# A nanobody for a DUF6973 protein

How do you hold on to a surface that is partly greasy and partly charged? The site we are looking at lies on a DUF6973 domain-containing protein from Hafnia, and it sets isoleucine, leucine and phenylalanine among lysine, glutamate and histidine. A binder has to cover the nonpolar side chains without burying a charge that has no partner.

Target sequence: MGLLQQFDMLSESEKLFVASNPYSAPVIRFSADEATQKTIQIFGHNGHNDMSDAFRHCYFAALLSRDLGYYDALDYLNAHERFPNNPREEKRMDMANNYVGADIGQTQRPNHELAELCLKAAQGGRLVHF

Starting nanobody: QVQLVESGGGLVQAGGSLRLSCGASGTLISRNVMGWYRQASGKQRELVASILPAGSTYYADSVKGRFTISRDNAKNTVYLQMNSLKPEDTAVYYCKANDVLSENDEAYWGQGTQVTVSS

Backbone model:
């Protein structure tokens, strides 16, 4: 199952964003699925708070930034991180990686180049993980 | 142009060891899922071992504990250390590269190297 399989699985903040930006929903869904698939291809797993998680956040944010624009991508990503019981340290980590990804997405490159840039960022210590 | 060149095959007695090498050009092994496959006469080609871009490895059950896949990114070369060889390991061994960071997720094969294990 992908990150955004169905609308009713979204947080309240995510539902508000999608309701206000209805054309963004397919982009968000396809980008989440792409980020997850690429993460598994590269790392062999879809982890939590490890380097694979850092890569996935970076790449997902890059796809959204390229396709929705920098500010709309960050608005969505902020909404996404407001889910209940998200620890503050994990939220800060995820948003730090989201910002790196959003910057990369502004390069307007194809998916495979964005993935490569995010992998280099992860391996080069530019992403945060536990 | 992507090229994969296998070497290190040969004839070896059961219980012996061989080390296969796969030198790559035209792509970086660090961006590829690199794999070793084998095909015995009259059988289908099967995955033996693979190493993912981030370094995770996979082994077929038939070779676990005996074979080790590794790579040297600086030499752009992937290895298969084969220990405790058995006659059933006799096959042509192929190197495969699948570039998961390319536009088309392209896959490339080497020409193969023969491994023969005598009893």
């Amino acid at each position: 199952m992908g990150l955004l399989q169905q609308f009713d699985m979204l947080s309240e903040s995510e539902k508000l964003f999608v309701a206000s930006n209805p054309y963004s929903a397919p982009v968000i869904r396809f980008s989440a699925d792409e980020a997850t698939q690429k993460t598994i291809q590269i790392f062999g797993h879809n982890g939590h708070n490890d380097m694979s998680d850092a890569f996935r956040h970076c790449y997902f944010a890059a796809l959204l930034s390229r396709d929705l624009g920098y500010y709309d991508a960050l608005d969505y990503l902020n909404a996404h991180e407001r889910f209940p019981n998200n620890p503050r340290e994990e939220k800060r980590m995820d948003m730090a990686n989201n910002y790196v990804g959003a910057d990369i997405g502004q390069t307007q490159r194809p998916n495979h180049e964005l993935a490569e840039l995010c992998l280099k960022a992860a391996q080069g210590g530019r992403l945060v993980h536990f | 142009q992507v090229q994969l060149v296998e070497s290190g095959g040969g004839l070896v007695q059961a219980g012996g060891s061989l080390r296969l090498s796969c030198g790559a050009s035209g792509t970086l092994i660090s961006r590829n899922v690199m794999g070793w496959y084998r095909q015995a006469s009259g059988k289908q080609r099967e995955l033996v071992a693979s190493i993912l871009p981030a370094g995770s490895t996979y082994y077929a059950d038939s070779v676990k504990g005996r074979f080790t896949i590794s790579r040297d990114n600086a030499k752009n070369t992937v290895y298969l250390q084969m220990n405790s060889l058995k006659p059933e390991d006799t096959a042509v061994y192929y190197c495969k590269a699948n570039d998961v960071l390319s536009e088309n997720d392209e896959a490339y094969w080497g020409q193969g190297t023969q491994v023969t294990v005598s009893s």

Every structure and every effect on binding here comes from prediction, so take them as plausible estimates that no experiment has checked. Numbering runs sequentially along each chain, without an antibody scheme.

At the start, the binder's CDR2 lies against target Ile42 and Phe43. Its CDR3 reaches target Lys38, Gln41, His112, Ala115 and Glu116, and CDR1 supplies a salt bridge to Glu116. Each trial makes substitutions in the binder and is compared with the baseline, the best design so far.

## Trial 1: R31F, S102Q, E103N

With R31F, S102Q and E103N, the design ranks far worse. The model cannot place it reliably, so we have only the old contacts to reason from. Binder Arg31 pairs with target Glu116, which phenylalanine cannot do. That is a plausible cost, but both CDR3 substitutions also alter residues beside target His112.

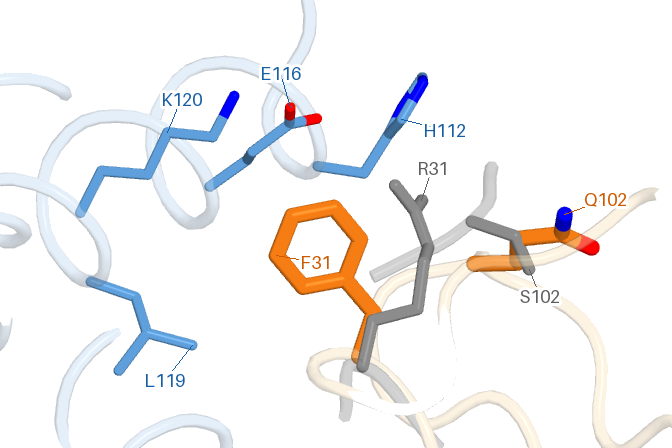
R31F and S102Q near target His112, Glu116, Leu119 and Lys120, with old side chains gray, new ones orange and target residues blue. These views use one predicted model apiece and draw its polar contacts as dashes; the discussion ignores those that don't recur across predictions.

## Trial 2: L52W, E103P

L52W and E103P make the modelled interaction stronger, and both enter the baseline. In CDR2, Leu52 only grazes the target, whereas Trp52 rests against target Ile42, Phe43 and Gly44, presumably because its broad ring spans the gap. Pro103 keeps the contact with target His112. Elsewhere, binder Leu101 gains target Ile42, while binder Asp105 loses its salt bridge to Lys38. This trial alone cannot divide the credit.

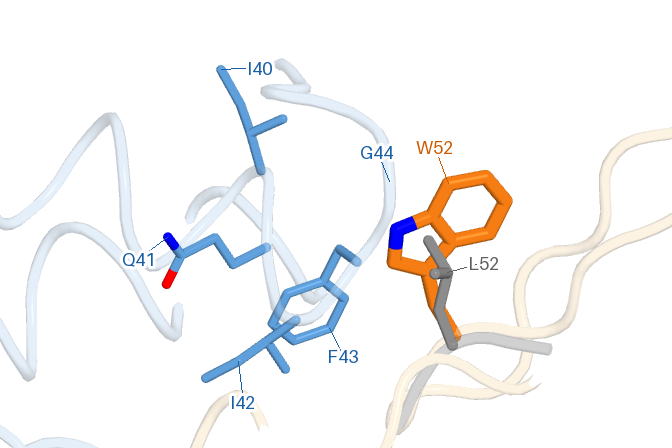
L52W beside target residues Ile40 to Gly44.

## Trial 3: P53S, A54L, S56A

Together, P53S, A54L and S56A are predicted to be strongly deleterious. No dependable complex emerges. In the baseline, binder Pro53 and Ala54 sit against target Ile42, Ala54 shares a backbone hydrogen bond with it, and Ser56 bonds to the backbone of target Phe43. Leucine may crowd this close fit, and serine offers less nonpolar surface than proline.

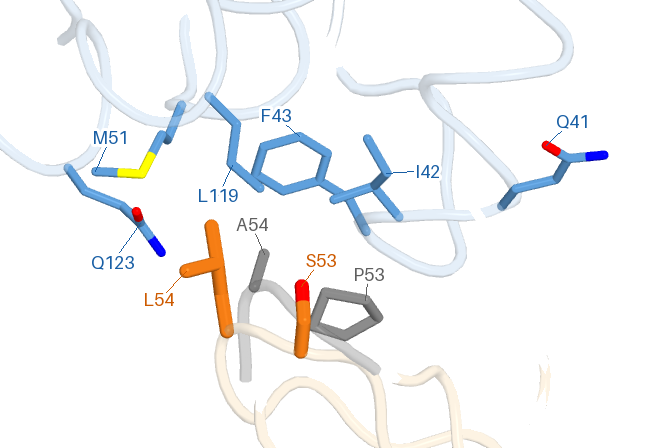
A54L and P53S near target Gln41, Ile42 and Phe43.

## Trial 4: S56N, S102N, P103V

The combination S56N, S102N and P103V ranks much lower. Its placement is uncertain. Asparagine might not reproduce the hydrogen bond from binder Ser56 to target Phe43, and valine removes proline's constraint on CDR3 beside target His112. We cannot tell which change matters.

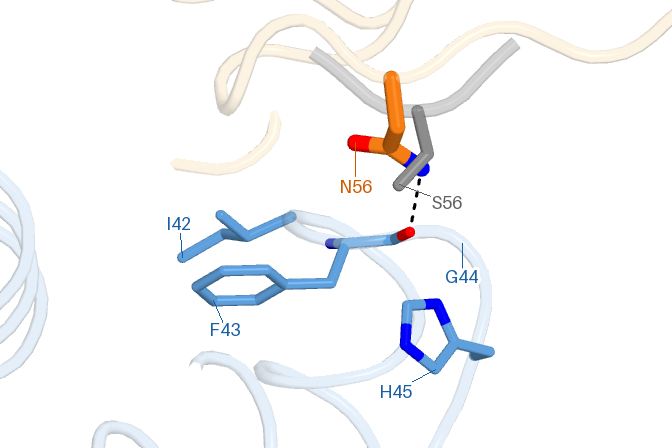
S56N near target Ile42, Phe43, Gly44 and His45.

## Trial 5: S56A, N98Q, D105N

S56A, N98Q and D105N are predicted to be beneficial, and we carry all three forward. Binder Asp105 has no steady contact in the baseline, but Asn105 hydrogen-bonds to target Lys38. Ala56 gives up the bond to target Phe43, so that bond appears dispensable, and position 98 makes no lasting contact before or after. Binder Trp52 now also lies against target Gln41. The new contacts may explain the gain, though no substitution is isolated.

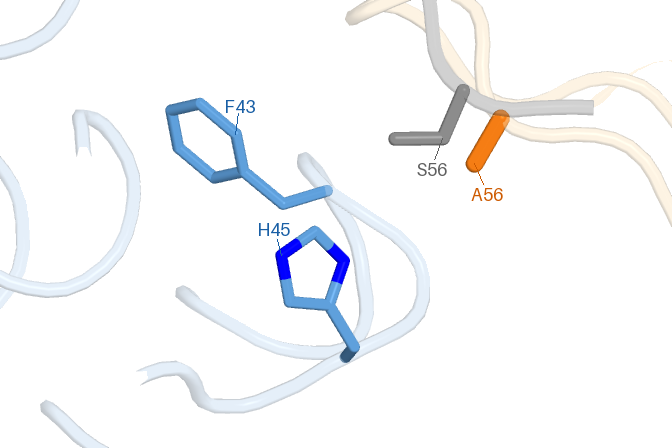
S56A beside target Phe43 and His45.

## Trial 6: V33T, W52L, N104D

After V33T, W52L and N104D, the modelled interaction gets much weaker. The model finds no convincing arrangement. In the baseline, binder Val33 merely brushes target Gln41 and Asn104 has no steady partner. Trp52, however, covers target Gln41 through Gly44 and hydrogen-bonds to the Ile40 backbone, so its loss is the natural suspect.

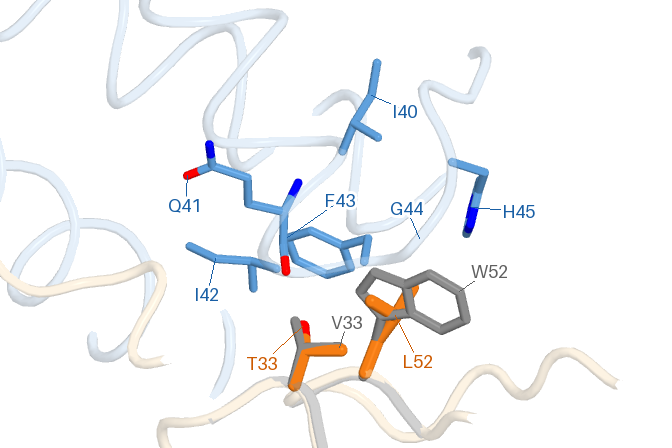
W52L and V33T, laid onto the baseline's pose, near target Ile40 to His45.

## Trial 7: R31K, P103N, N105H

R31K, P103N and N105H give a design that ranks far lower. Its binding geometry is unresolved. Three contacts are put at risk together: binder Arg31 with target Glu116, Pro103 with target His112, and Asn105 with target Lys38. Lysine keeps the charge, but asparagine loosens the loop and histidine changes the hydrogen-bonding geometry, and either might be costly.

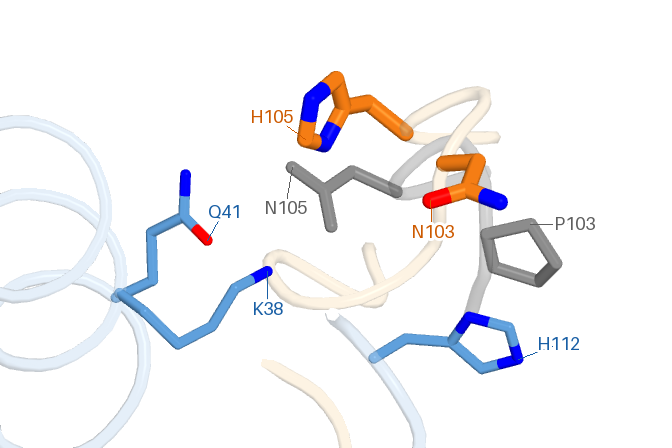
N105H and P103N, laid onto the baseline's pose, near target Lys38, Gln41 and His112.

## Trial 8: W52L, P53V

The pair W52L and P53V is predicted to be highly damaging. Here we do have a structure to read. Binder Val53 contacts target Ile42 as proline does, but Leu52 only skims the stretch from Ile40 to Gly44. Leucine lacks both the flat ring and the NH group of tryptophan, which points to position 52 as the cause.

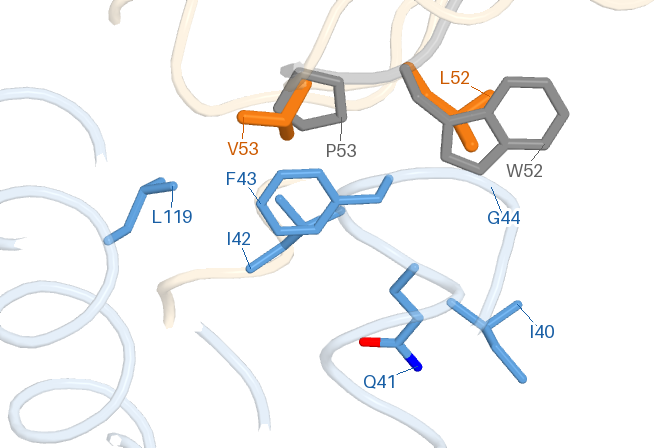
W52L and P53V near target Ile40 to Gly44 and Leu119.

## Trial 9: R31K, W52L, P53V

Combining R31K with W52L and P53V also ranks far worse than the baseline. Binder Lys31 keeps the salt bridge to target Glu116, and Val53 stays against target Ile42. Leu52 reaches Ile42 but loses tryptophan's other contacts. Again, the missing ring seems the likeliest explanation.

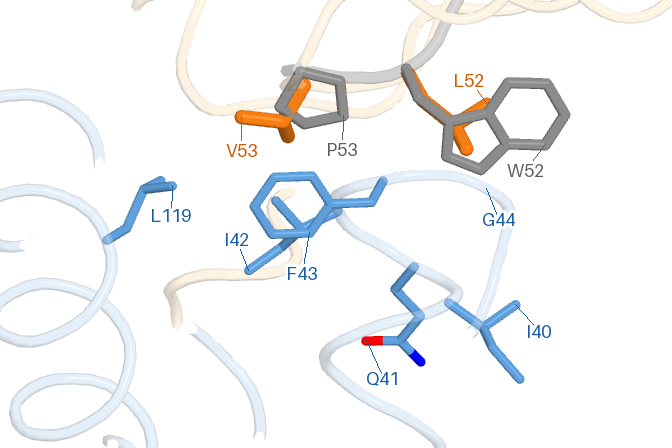
W52L and P53V beside target Ile40 to Gly44 and Leu119.

## Trial 10: W52E, L101V, N105S

Under W52E, L101V and N105S, the modelled interaction weakens sharply. There is no trustworthy structure to inspect. Glutamate would bring a charge to the nonpolar patch around target Ile42 and Phe43. The shorter Val101 and Ser105 may also fall short of their target partners, Ala115 and Glu116 for the first and Lys38 for the second.

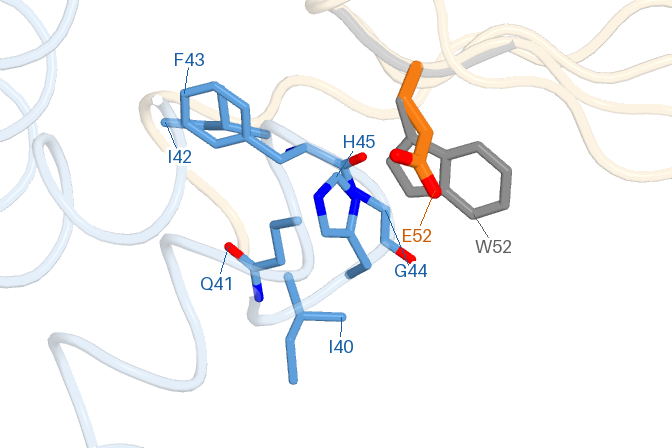
W52E, laid onto the baseline's pose, near target Ile40 to His45.

## Trial 11: P53F, S102Y, N105P

P53F, S102Y and N105P rank much worse. The model does not settle on a complex. Aromatic rings replace compact residues beside target Ile42 and His112, where they may not fit, and proline cannot make the side-chain hydrogen bond that binder Asn105 offers target Lys38.

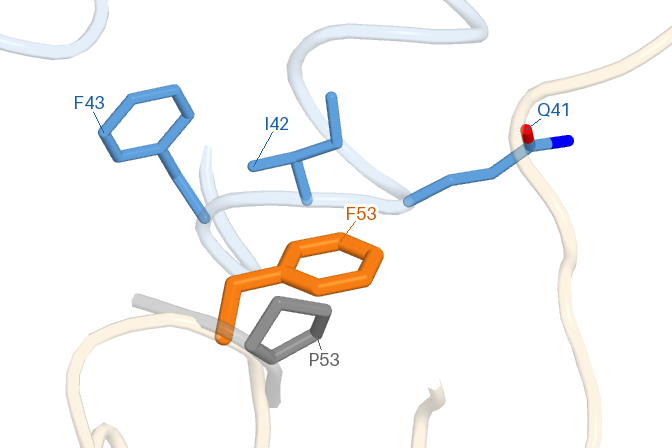
P53F, laid onto the baseline's pose, near target Gln41, Ile42 and Phe43.

## Trial 12: P53V, E106D

P53V with E106D is predicted to be neutral, so the baseline stays. Valine has the backbone NH that proline lacks, and binder Val53 takes over the backbone hydrogen bond to target Ile42 from Ala54. Binder Val100 gains target Ile42 and Leu101 gains target Leu119, while Trp52 loses Gln41. Position 106 has no steady contact either way. Valine thus looks tolerated, which supports blaming W52L in trials 8 and 9.

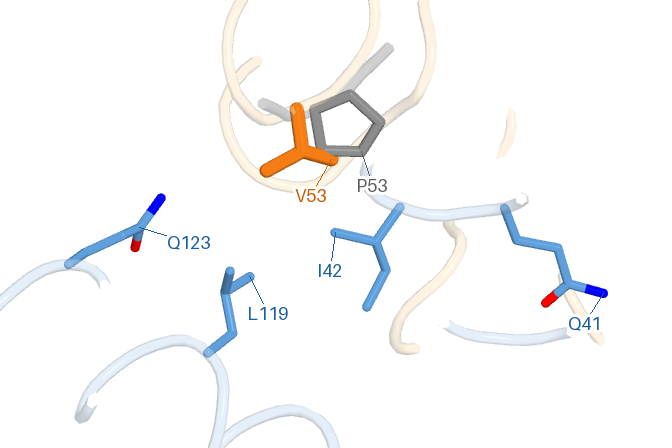
P53V near target Gln41, Ile42, Leu119 and Gln123.

## Trial 13: L101D, S102A

For L101D and S102A, the prediction is strongly deleterious. The nanobody's position becomes uncertain. Binder Ser102 hardly meets target His112, but Leu101 lies against target Ala115 and Glu116. Aspartate would remove that nonpolar contact and put a negative charge beside a glutamate, a plausible source of repulsion.

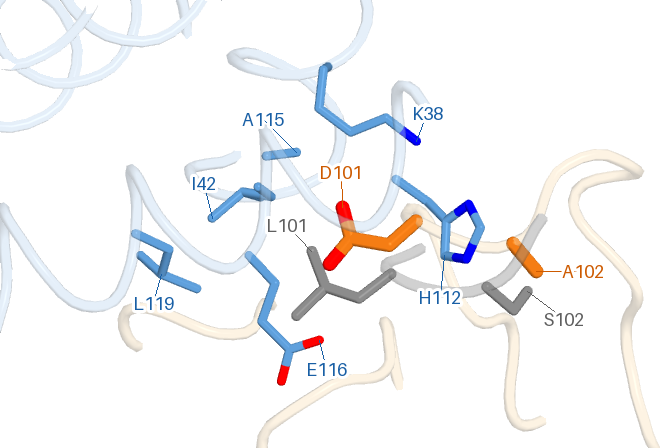
L101D and S102A, laid onto the baseline's pose, near target His112, Ala115, Glu116 and Leu119.

## Trial 14: P53Y, A54I

With P53Y and A54I, the design ranks far lower. No reliable placement results. Both substitutions add bulk where CDR2 presses close to target Ile42 and Phe43. Crowding would fit trials 3 and 11 too, although neither position is ever enlarged alone.

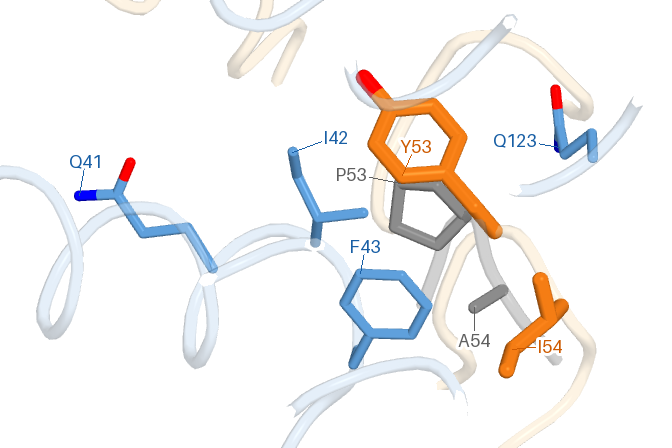
A54I and P53Y near target Gln41, Ile42, Phe43 and Gln123.

## Trial 15: L28S, P53V, A107T

L28S, P53V and A107T are predicted to be advantageous, and they join the baseline. The contacts shift as in trial 12, with binder Val53 bonding to the backbone of target Ile42, Val100 reaching Ile42 and Leu101 reaching target Leu119. Yet that trial is neutral, and binder positions 28 and 107 have no steady target contact before or after. The contacts do not explain this gain.

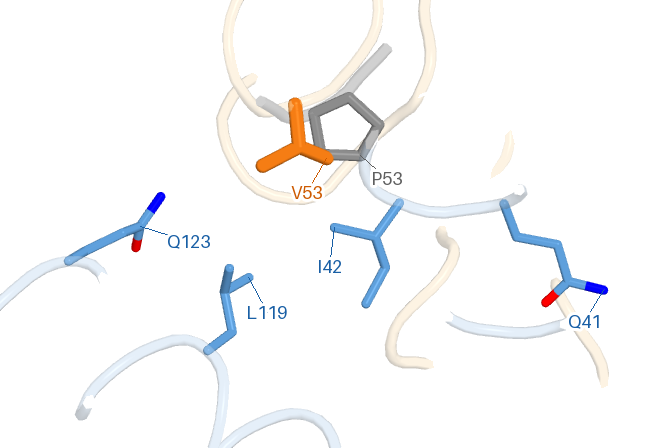
P53V beside target Gln41, Ile42, Leu119 and Gln123.

## Trial 16: R31K, L101K, S102T

R31K, L101K and S102T leave the modelled interaction much weaker. The model offers no secure structure. Binder Leu101 now fits among target Ile42, Ala115, Glu116 and Leu119. Lysine might seem a good partner for Glu116, but the surroundings are mostly nonpolar. Together with trial 13, this suggests that neither charge suits the position, though accompanying substitutions cloud both tests.

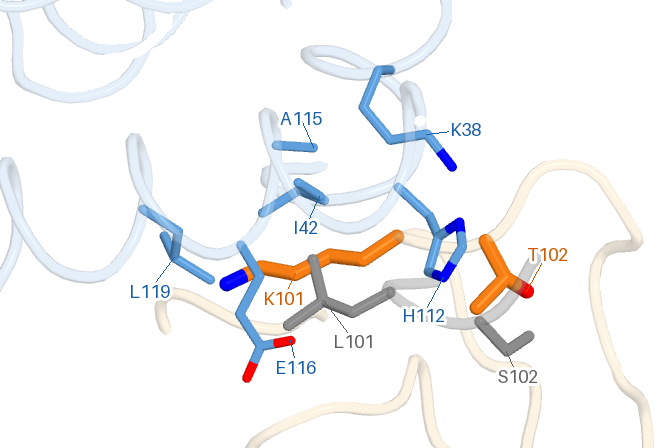
L101K and S102T, laid onto the baseline's pose, near target Ile42, Ala115, Glu116 and Leu119.

## What this target wants from a binder

The best design comes from trial 15 and carries L28S, L52W, P53V, S56A, N98Q, E103P, D105N and A107T. It ranks far better than the start, and its predicted interface is moderately confident.

Final nanobody: QVQLVESGGGLVQAGGSLRLSCGASGTSISRNVMGWYRQASGKQRELVASIWVAGATYYADSVKGRFTISRDNAKNTVYLQMNSLKPEDTAVYYCKAQDVLSPNNETYWGQGTQVTVSS

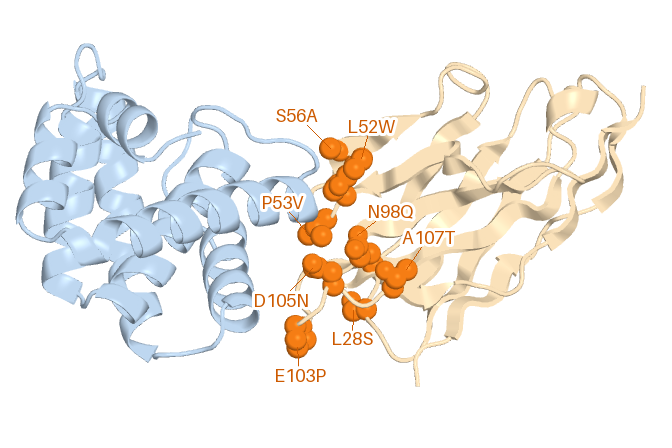
The final complex, with the target pale blue, the binder pale orange and side chains that differ from the start as orange spheres.

The predictions favor covering target Ile42 from both CDR2 and CDR3. The clearest preference is for tryptophan at binder position 52, spread over target Ile42, Phe43 and Gly44. Next to it, they favor compact residues: valine or proline at 53, and alanine at 54. In CDR3, Val100 contacts target Gln41 and Ile42 and bonds through its backbone to Lys38, while Leu101 supplies a nonpolar side chain between target Ile42, Ala115 and Leu119. Pro103 rests against target His112.

Around this core, the favored design keeps two polar side-chain links, binder Arg31 to target Glu116 and binder Asn105 to target Lys38.

The predictions argue against leucine or glutamate at binder position 52, bulky residues at 53 and 54, and a charge at 101. Since every trial combines substitutions, these remain inferences, best supported at position 52.